Biochemist: An isoleucine at the end of a target helix meets both chains of our antibody Fv. The target is a STAS domain protein from Methanoregulaceae.

Target sequence: MELQCENRGEIRVVRVSGRIDSSNADEFSRDIRRVITGGSRQLLLDFAGVPYINSAGLRAVLVAAKSLKMPGDRCVICGLSPEVKEIFELAGFMNILRTYPSVDDAITHW

Starting heavy and light chains, each numbered sequentially: VH: QVQLVQSGAEVRKPGASTKVSCKASGYTLTGYVMHWVRQAPGQGLEWMGIIFPVVDMATYAQKLQGRVTMTRDTSTSTVYMELSSLRSEDTAVYYCARNGGRSPGGGLPAAYWGQGTLVTVSS VL: QSVLTQPSSVSGTPGQRVTISCSGSSSNIGRDAVNWYQQLPGTAPKLLIYGNNNRPSGVPDRFSGSKSGTSASLAISGLQSEDEADYYCAASDNSGFTAVFGGGTKLTVL

Computed backbone of the complex, before any changes:
Amino acid sequence: MELQCENRGEIRVVRVSGRIDSSNADEFSRDIRRVITGGSRQLLLDFAGVPYINSAGLRAVLVAAKSLKMPGDRCVICGLSPEVKEIFELAGFMNILRTYPSVDDAITHW
Amino acid sequence: QVQLVQSGAEVRKPGASTKVSCKASGYTLTGYVMHWVRQAPGQGLEWMGIIFPVVDMATYAQKLQGRVTMTRDTSTSTVYMELSSLRSEDTAVYYCARNGGRSPGGGLPAAYWGQGTLVTVSS
Amino acid sequence: QSVLTQPSSVSGTPGQRVTISCSGSSSNIGRDAVNWYQQLPGTAPKLLIYGNNNRPSGVPDRFSGSKSGTSASLAISGLQSEDEADYYCAASDNSGFTAVFGGGTKLTVL
């Protein structure tokens, strides 16, 4: 599992690649937290490279999104595969997290 | 049929704690989120928090932060709300409520409600 | 004060159309969907409208919702005596993880 970061204006785009499972969920959580504590309050998580996520990974996403609680803060997901999207739906995340098919779609609707 | 059955009415003294249960049936507990909402006598609805049973994690209303804990037991399909350091203003009917599934644009709709649990705090 | 502002009461006669307003802000109604709940005396609340304007199964089509900017409205056409109840709007905050109810509106059918 690997993270690559870029900016699109004020939006911090975090591209996630690889499986998110029990072996790396803590590392994923720490890495996302560093992006947020580094001052990024407009966060786009791009999951296009994520073929699988387990409950530990879902918890890490939820913790990150919850930490962006101030007026003007935002956490958005994009690029969910059909399989990962179903996991998010079954976990109830689609009720609280805004998702888009791609980075460009998410930025267009920001 | 989705059903949420709550534990019975309680009377507590100030400073004590209460733990209300909500037993879910007719669906898989981890597939949905659960709200807790309370209503003091003659007052409106007050959102207390939400639990994500899949990950056993909750978020709470800021007013209640530090006094409320929400947990779940997947083996019994039950969620719990525990409120500590009770005060007389905590006298209310407490509801659990489940979301209705997918909802466009968020808003956390609560489609299924328990019958309510009266918790009375009196000295 | 409630973050979402509703009138404390409204009234109407059978057959009339009544509306109940809900005023919020850019951090709640301006960004997220509004839900409406009906609470008959002595009963648990019932979801009446979700996602601004959708009716759950079993809710008559004389109930409708709308949203414009930072305000939402519940309309009840063909008012009936059984519509006498308390009505609450609800929305999530900017994070999507916390919710808030309006203060409630008592509808009296004269």

Structural biologist: That is I96, touched by heavy F52, heavy L108 and light F97. The structures and binding effects are all computed and may be mistaken. Each trial is judged against the template, the best design so far.

Biochemist: In heavy CDR-H2, A58 hydrogen-bonds through its backbone to target K66; in CDR-H3, G106 grazes target N95. Is binding impaired by A58W with G106N?

Structural biologist: Yes, it is predicted to be impaired. No reliable pose emerges, so neither substitution can be singled out.

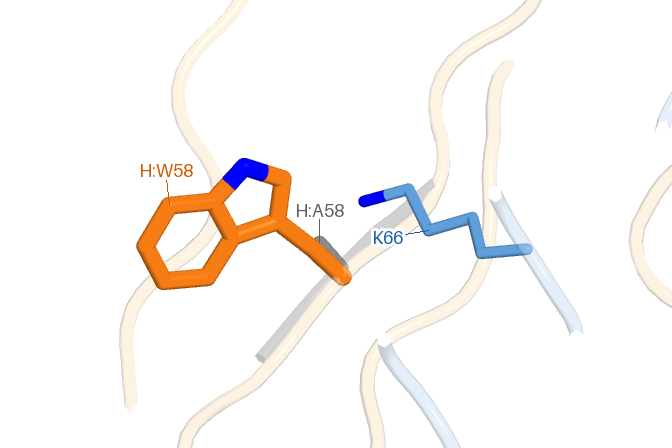
Heavy A58W near target K66, with the old side chain gray, the new one orange and target residues blue. In every panel, a dashed line is a polar contact in that particular model; some don't hold up in repeat predictions, and the text doesn't count them.

Biochemist: Heavy F52 rests on target L62 and I96, and heavy T59 on K66. Does F52Y with T59N represent an improvement?

Structural biologist: No, a predicted regression, with an uncertain pose. Both add polarity, which may suit these packing contacts poorly.

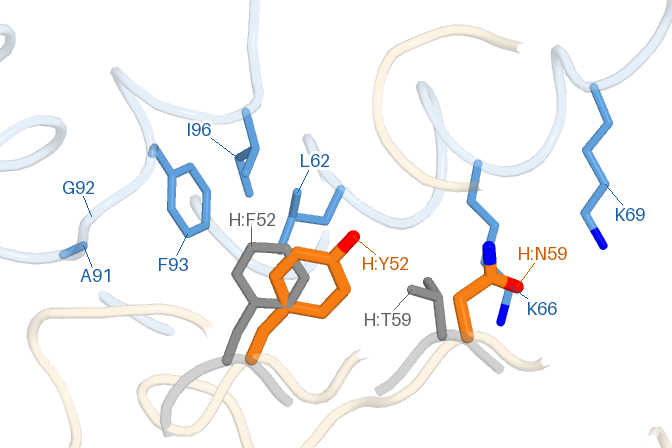
Heavy F52Y and T59N with target L62, K66, F93 and I96.

Biochemist: Heavy M57 touches target R59, L62 and V63; light F97, in CDR-L3, touches L62, A65, K66 and I96. Which binds more tightly, heavy M57F with light F97L, or the template?

Structural biologist: The variant, by prediction, so it becomes the template. Heavy F57 covers L62, V63 and K66, light L97 gives up L62, and heavy R102 stops packing against target E89. The ring may fit this largely nonpolar helix face better, though the credit cannot be divided.

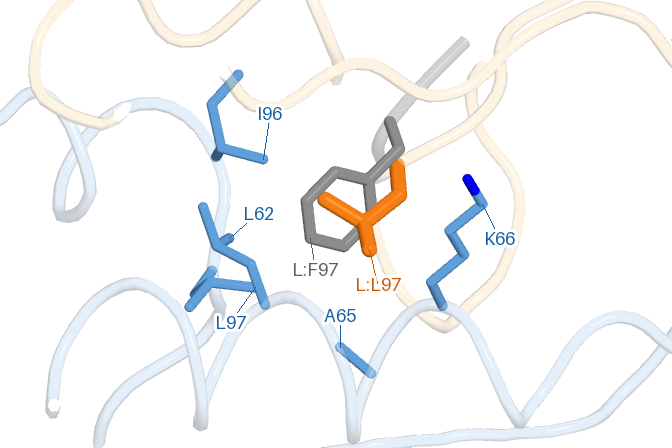
Light F97L with target L62, A65, K66 and I96.

Biochemist: Heavy V55 touches target S55, and its backbone bonds to R59. Heavy G105 has no lasting contact. Does V55I with G105F make the antibody stickier?

Structural biologist: No, less sticky in the prediction. Both add bulk, but there is no dependable pose to interpret.

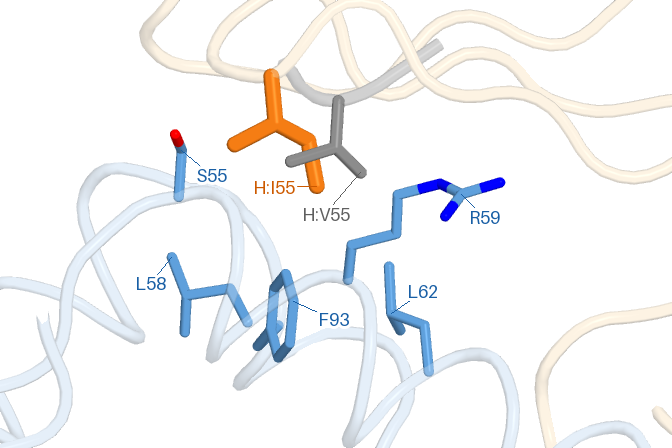
Heavy V55I with target S55, L58 and R59.

Biochemist: Heavy N99, in CDR-H3, lies against target N95. Is the antibody a worse binder with N99Q and heavy G105F?

Structural biologist: Yes, it is expected to bind worse, and its placement is unclear. G105F is common to both recent setbacks, though not isolated.

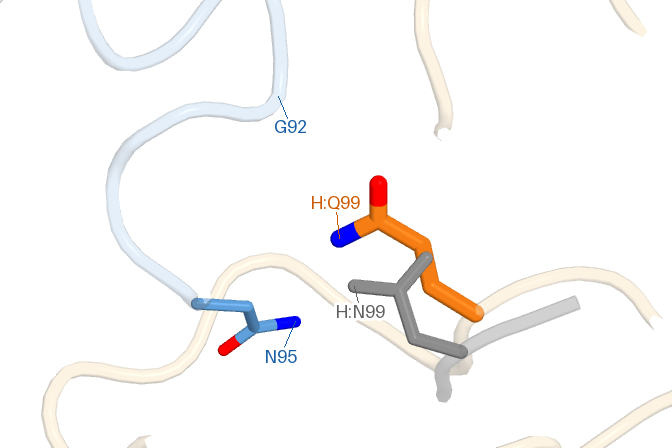
Heavy N99Q with target G92 and N95.

Biochemist: Light G96 brushes target I96, and light L97 meets A65, K66 and I96. What consequence does G96L with L97Y have?

Structural biologist: Predicted binding becomes much weaker. The pose is unresolved; enlarging adjacent residues might crowd the loop.

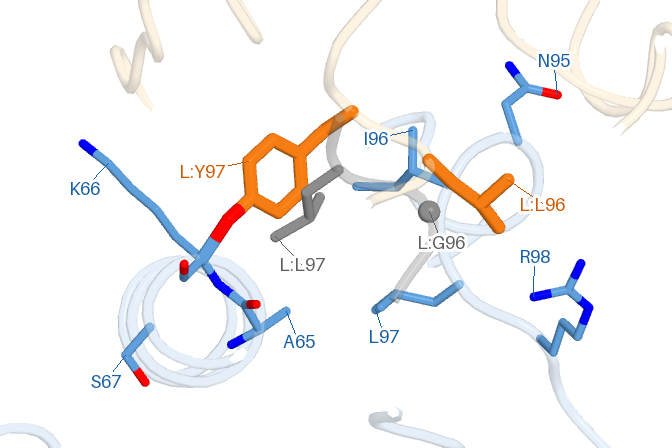
Light G96L and L97Y with target A65, K66 and I96.

Biochemist: Is binding impaired by heavy G105F alone, at that position without steady contact?

Structural biologist: Yes, severely in the prediction, with no convincing pose. Glycine permits backbone angles that other residues disfavor, and CDR-H3 may need them.

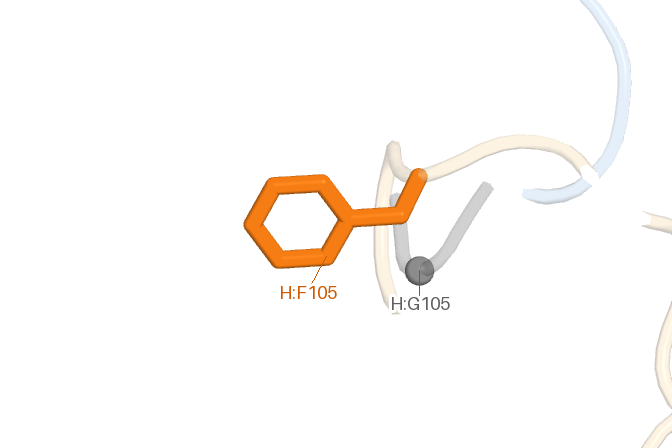
Heavy G105F laid onto the earlier design's pose, with no target residue close enough to draw.

Biochemist: Heavy V55 still meets target S55 and R59, and heavy N99 meets N95. Is V55R with N99H an improvement?

Structural biologist: No, a large predicted regression, without a trustworthy pose. Arginine could be too big, or repelled by R59, but histidine may contribute too.

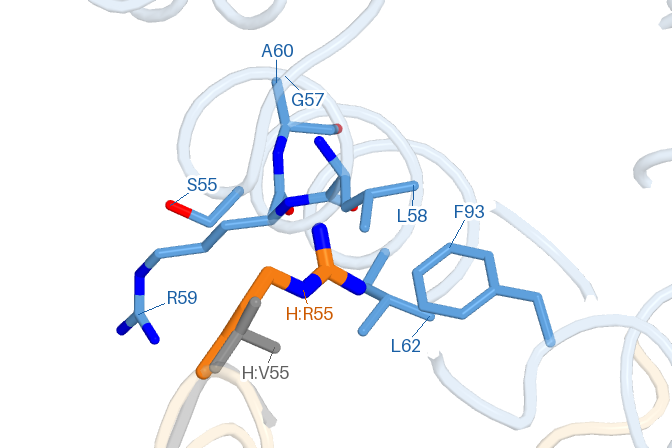
Heavy V55R laid onto the earlier design's pose, near target S55, L58 and R59.

Biochemist: Compare heavy V55I alone, at that contact with target S55 and R59, with the template. Which binds more tightly?

Structural biologist: The template is predicted to. The variant's pose is uncertain, but a penalty for one extra carbon suggests a snug site.

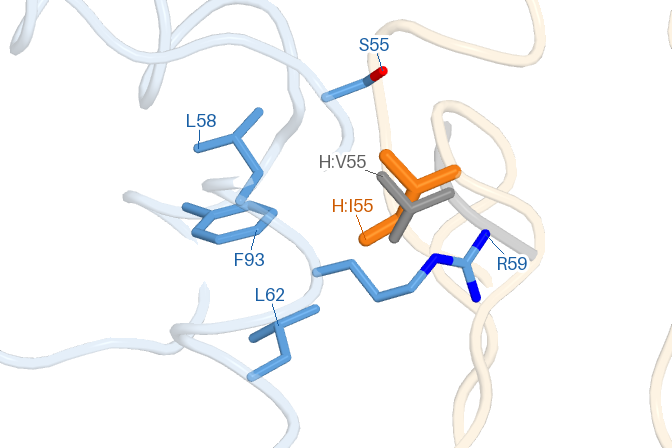
Heavy V55I with target S55, R59 and L62.

Biochemist: Heavy G31, in CDR-H1, skims target E89, L90 and G92. Does G31T together with heavy V55I make it stickier?

Structural biologist: No, it is computed to be less sticky, again with no settled pose. V55I loses by itself, so threonine's own effect remains unclear.

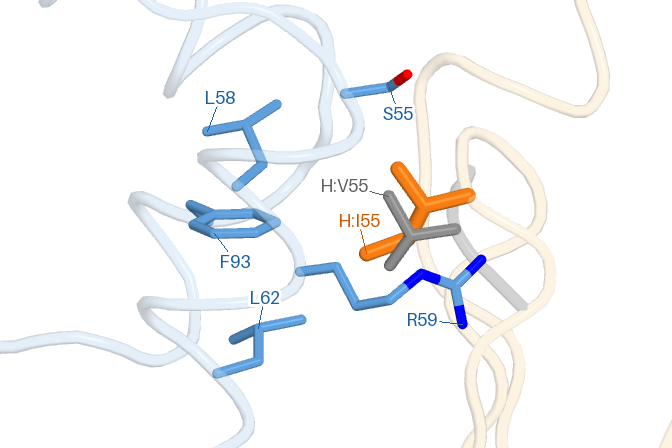
Heavy V55I with target L58, R59 and F93.

Biochemist: Heavy V54 sits against target A91, and heavy N99 against N95. Is it a worse binder after V54L with N99Q?

Structural biologist: No, it is predicted to bind better, and both enter the template. Each keeps its partner. The longer side chains may fit more closely, but the contacts don't show which matters.

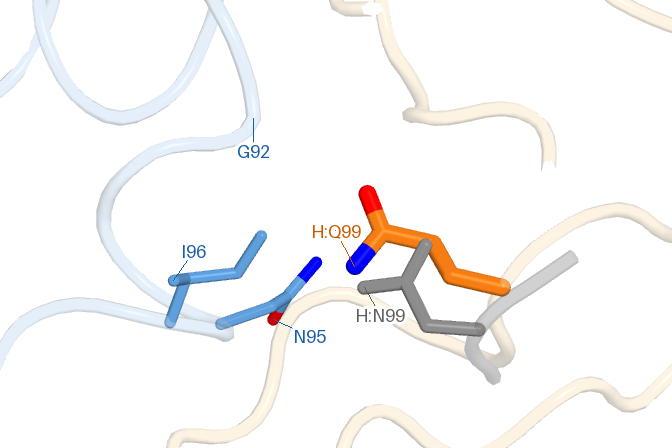
Heavy N99Q with target G92, N95 and I96.

Biochemist: Heavy F57 now covers target L62 and V63, and heavy Q99 touches N95. What does F57H with Q99T do to binding?

Structural biologist: It becomes far weaker in the prediction. H57 retains only L62, and T99 hardly reaches N95. Heavy L108 picks up N95, while heavy V33 loses I96. Smaller side chains probably leave the surface poorly covered.

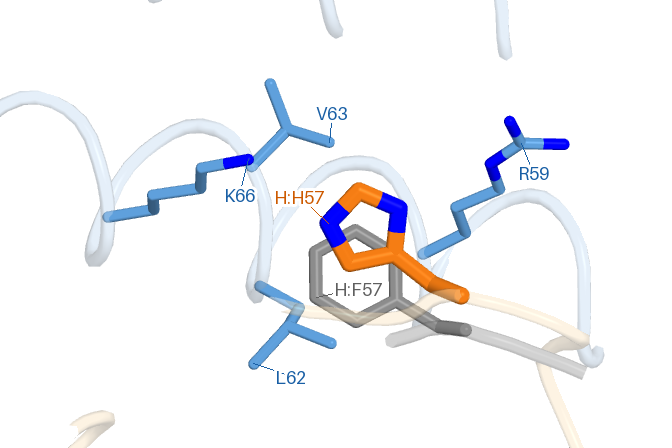
Heavy F57H with target R59, L62, V63 and K66.

Biochemist: Heavy L54 contacts target A91, and light G96 lightly touches I96. Is binding impaired by heavy L54D with light G96R?

Structural biologist: Yes, greatly, as modelled. No firm pose appears. Either charge could be costly beside a nonpolar partner.

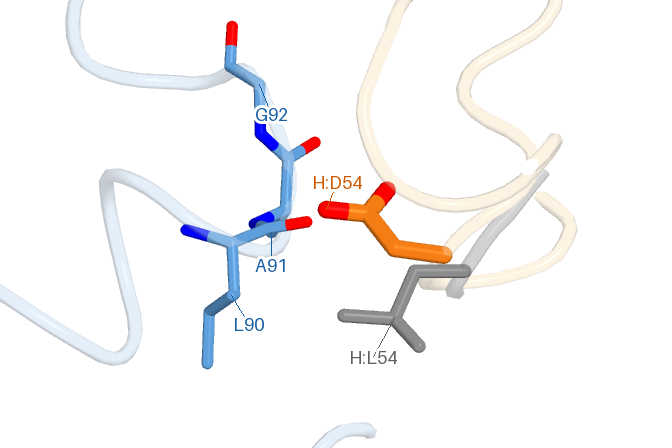
Heavy L54D laid onto the earlier design's pose, near target L90, A91 and G92.

Biochemist: Heavy V55 now nestles against target S55, L58 and R59, keeping its backbone bond. Is V55D an improvement?

Structural biologist: No, a steep predicted regression, with no credible pose. Despite the nearby arginine, this spot seems to need a compact nonpolar group.

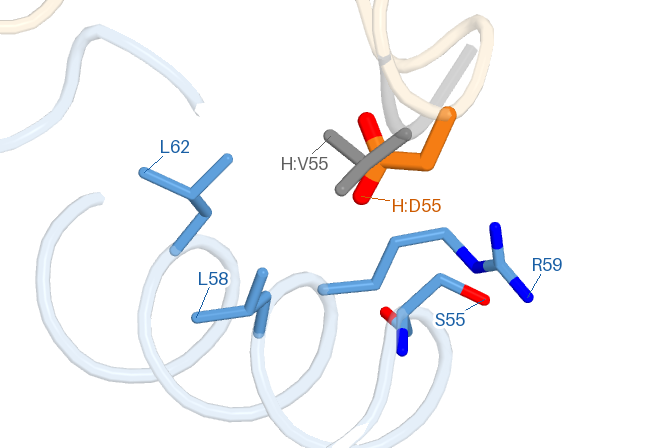
Heavy V55D laid onto the earlier design's pose, near target S55, L58 and R59.

Biochemist: Heavy G101, in CDR-H3, makes a backbone hydrogen bond to target N95. Which binds more tightly, G101K or the template?

Structural biologist: G101K, by a wide predicted margin, and it is carried forward. The lysine itself only grazes N95. Heavy R102 gains a hydrogen bond to the backbone of target I96, despite nearing the like-charged R98, and light D93 gains one to the G72 backbone. Light S95 loses K69, and light L97 loses K66. The benefit therefore looks indirect, perhaps from a repositioned loop.

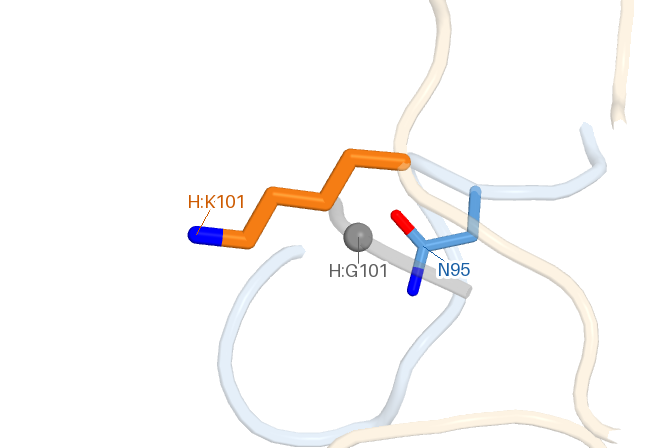
Heavy G101K beside target N95.

Biochemist: Heavy F57 lies across target L62, V63 and K66. Does F57L make the antibody stickier?

Structural biologist: No, it is predicted to be less sticky. Leucine touches R59, L62 and V63, as methionine did, but misses K66, and heavy V55 loses S55. Phenylalanine's broad nonpolar ring probably spans this surface best.

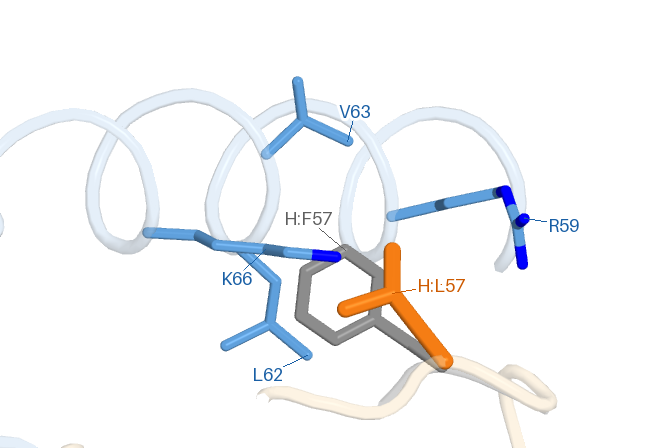
Heavy F57L with target R59, L62, V63 and K66.

Biochemist: Heavy G105 still lacks a steady partner. Is this template a worse binder after G105F?

Structural biologist: Yes, far worse in the prediction. The F105 backbone bonds to target R98, light R31 bonds to the D73 backbone, and light S95 meets K66 and K69. However, heavy F57 loses K66, and light D93 and N94 lose their bonds to the backbones of G72 and L68. Replacing glycine may reshape the loop and disturb both chains.

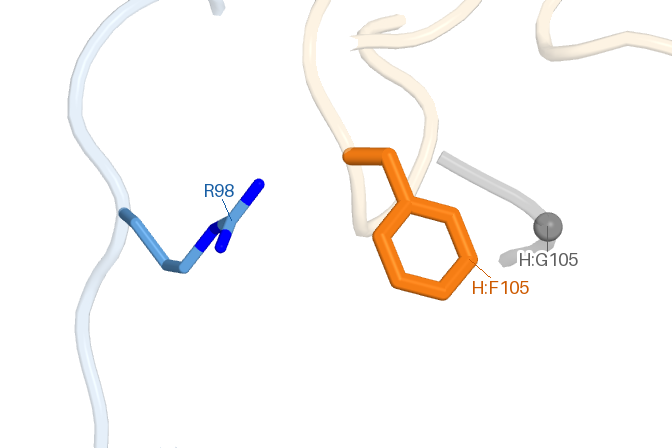
Heavy G105F near target R98, with the old binder laid onto the new pose.

Biochemist: Which design is best overall?

Structural biologist: The one with heavy V54L, M57F, N99Q and G101K plus light F97L. It is predicted to bind far better than the start, with a confidently modelled interface.

Its sequence: VH: QVQLVQSGAEVRKPGASTKVSCKASGYTLTGYVMHWVRQAPGQGLEWMGIIFPLVDFATYAQKLQGRVTMTRDTSTSTVYMELSSLRSEDTAVYYCARQGKRSPGGGLPAAYWGQGTLVTVSS VL: QSVLTQPSSVSGTPGQRVTISCSGSSSNIGRDAVNWYQQLPGTAPKLLIYGNNNRPSGVPDRFSGSKSGTSASLAISGLQSEDEADYYCAASDNSGLTAVFGGGTKLTVL

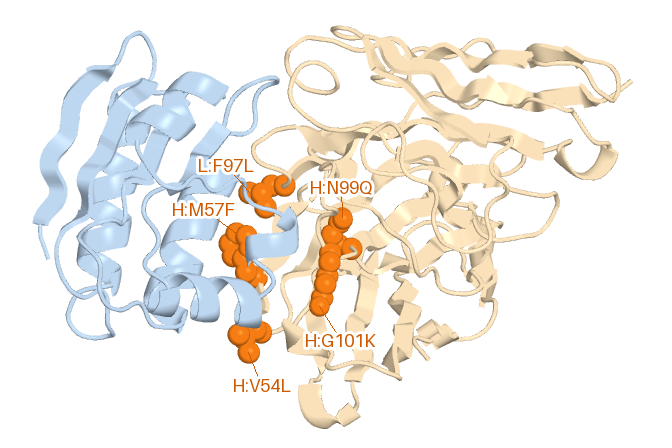
The whole final complex, with the target pale blue, the binder pale orange and side chains differing from the start as orange spheres.

Biochemist: What does this target want from a binder?

Structural biologist: The predictions favor nonpolar cover for its helices: heavy F52 on L62, F93 and I96, an aromatic heavy F57 across L62, V63 and K66, and a compact heavy V55 by L58. Heavy L54 on A91, heavy Q99 on I96 and light L97 on A65 and I96 also fit, though each arrived in a pair.

Polar contacts surround that core. The CDR-H2 backbone bonds to target R59 and K66, light CDR-L3 bonds to the backbone between target L68 and C75, and light D32 forms a salt bridge with R98. In CDR-H3, the predictions favor lysine at heavy 101 and glycine at 105. They argue against phenylalanine at heavy 105, extra bulk or charge at heavy 55, and a smaller side chain at heavy 57.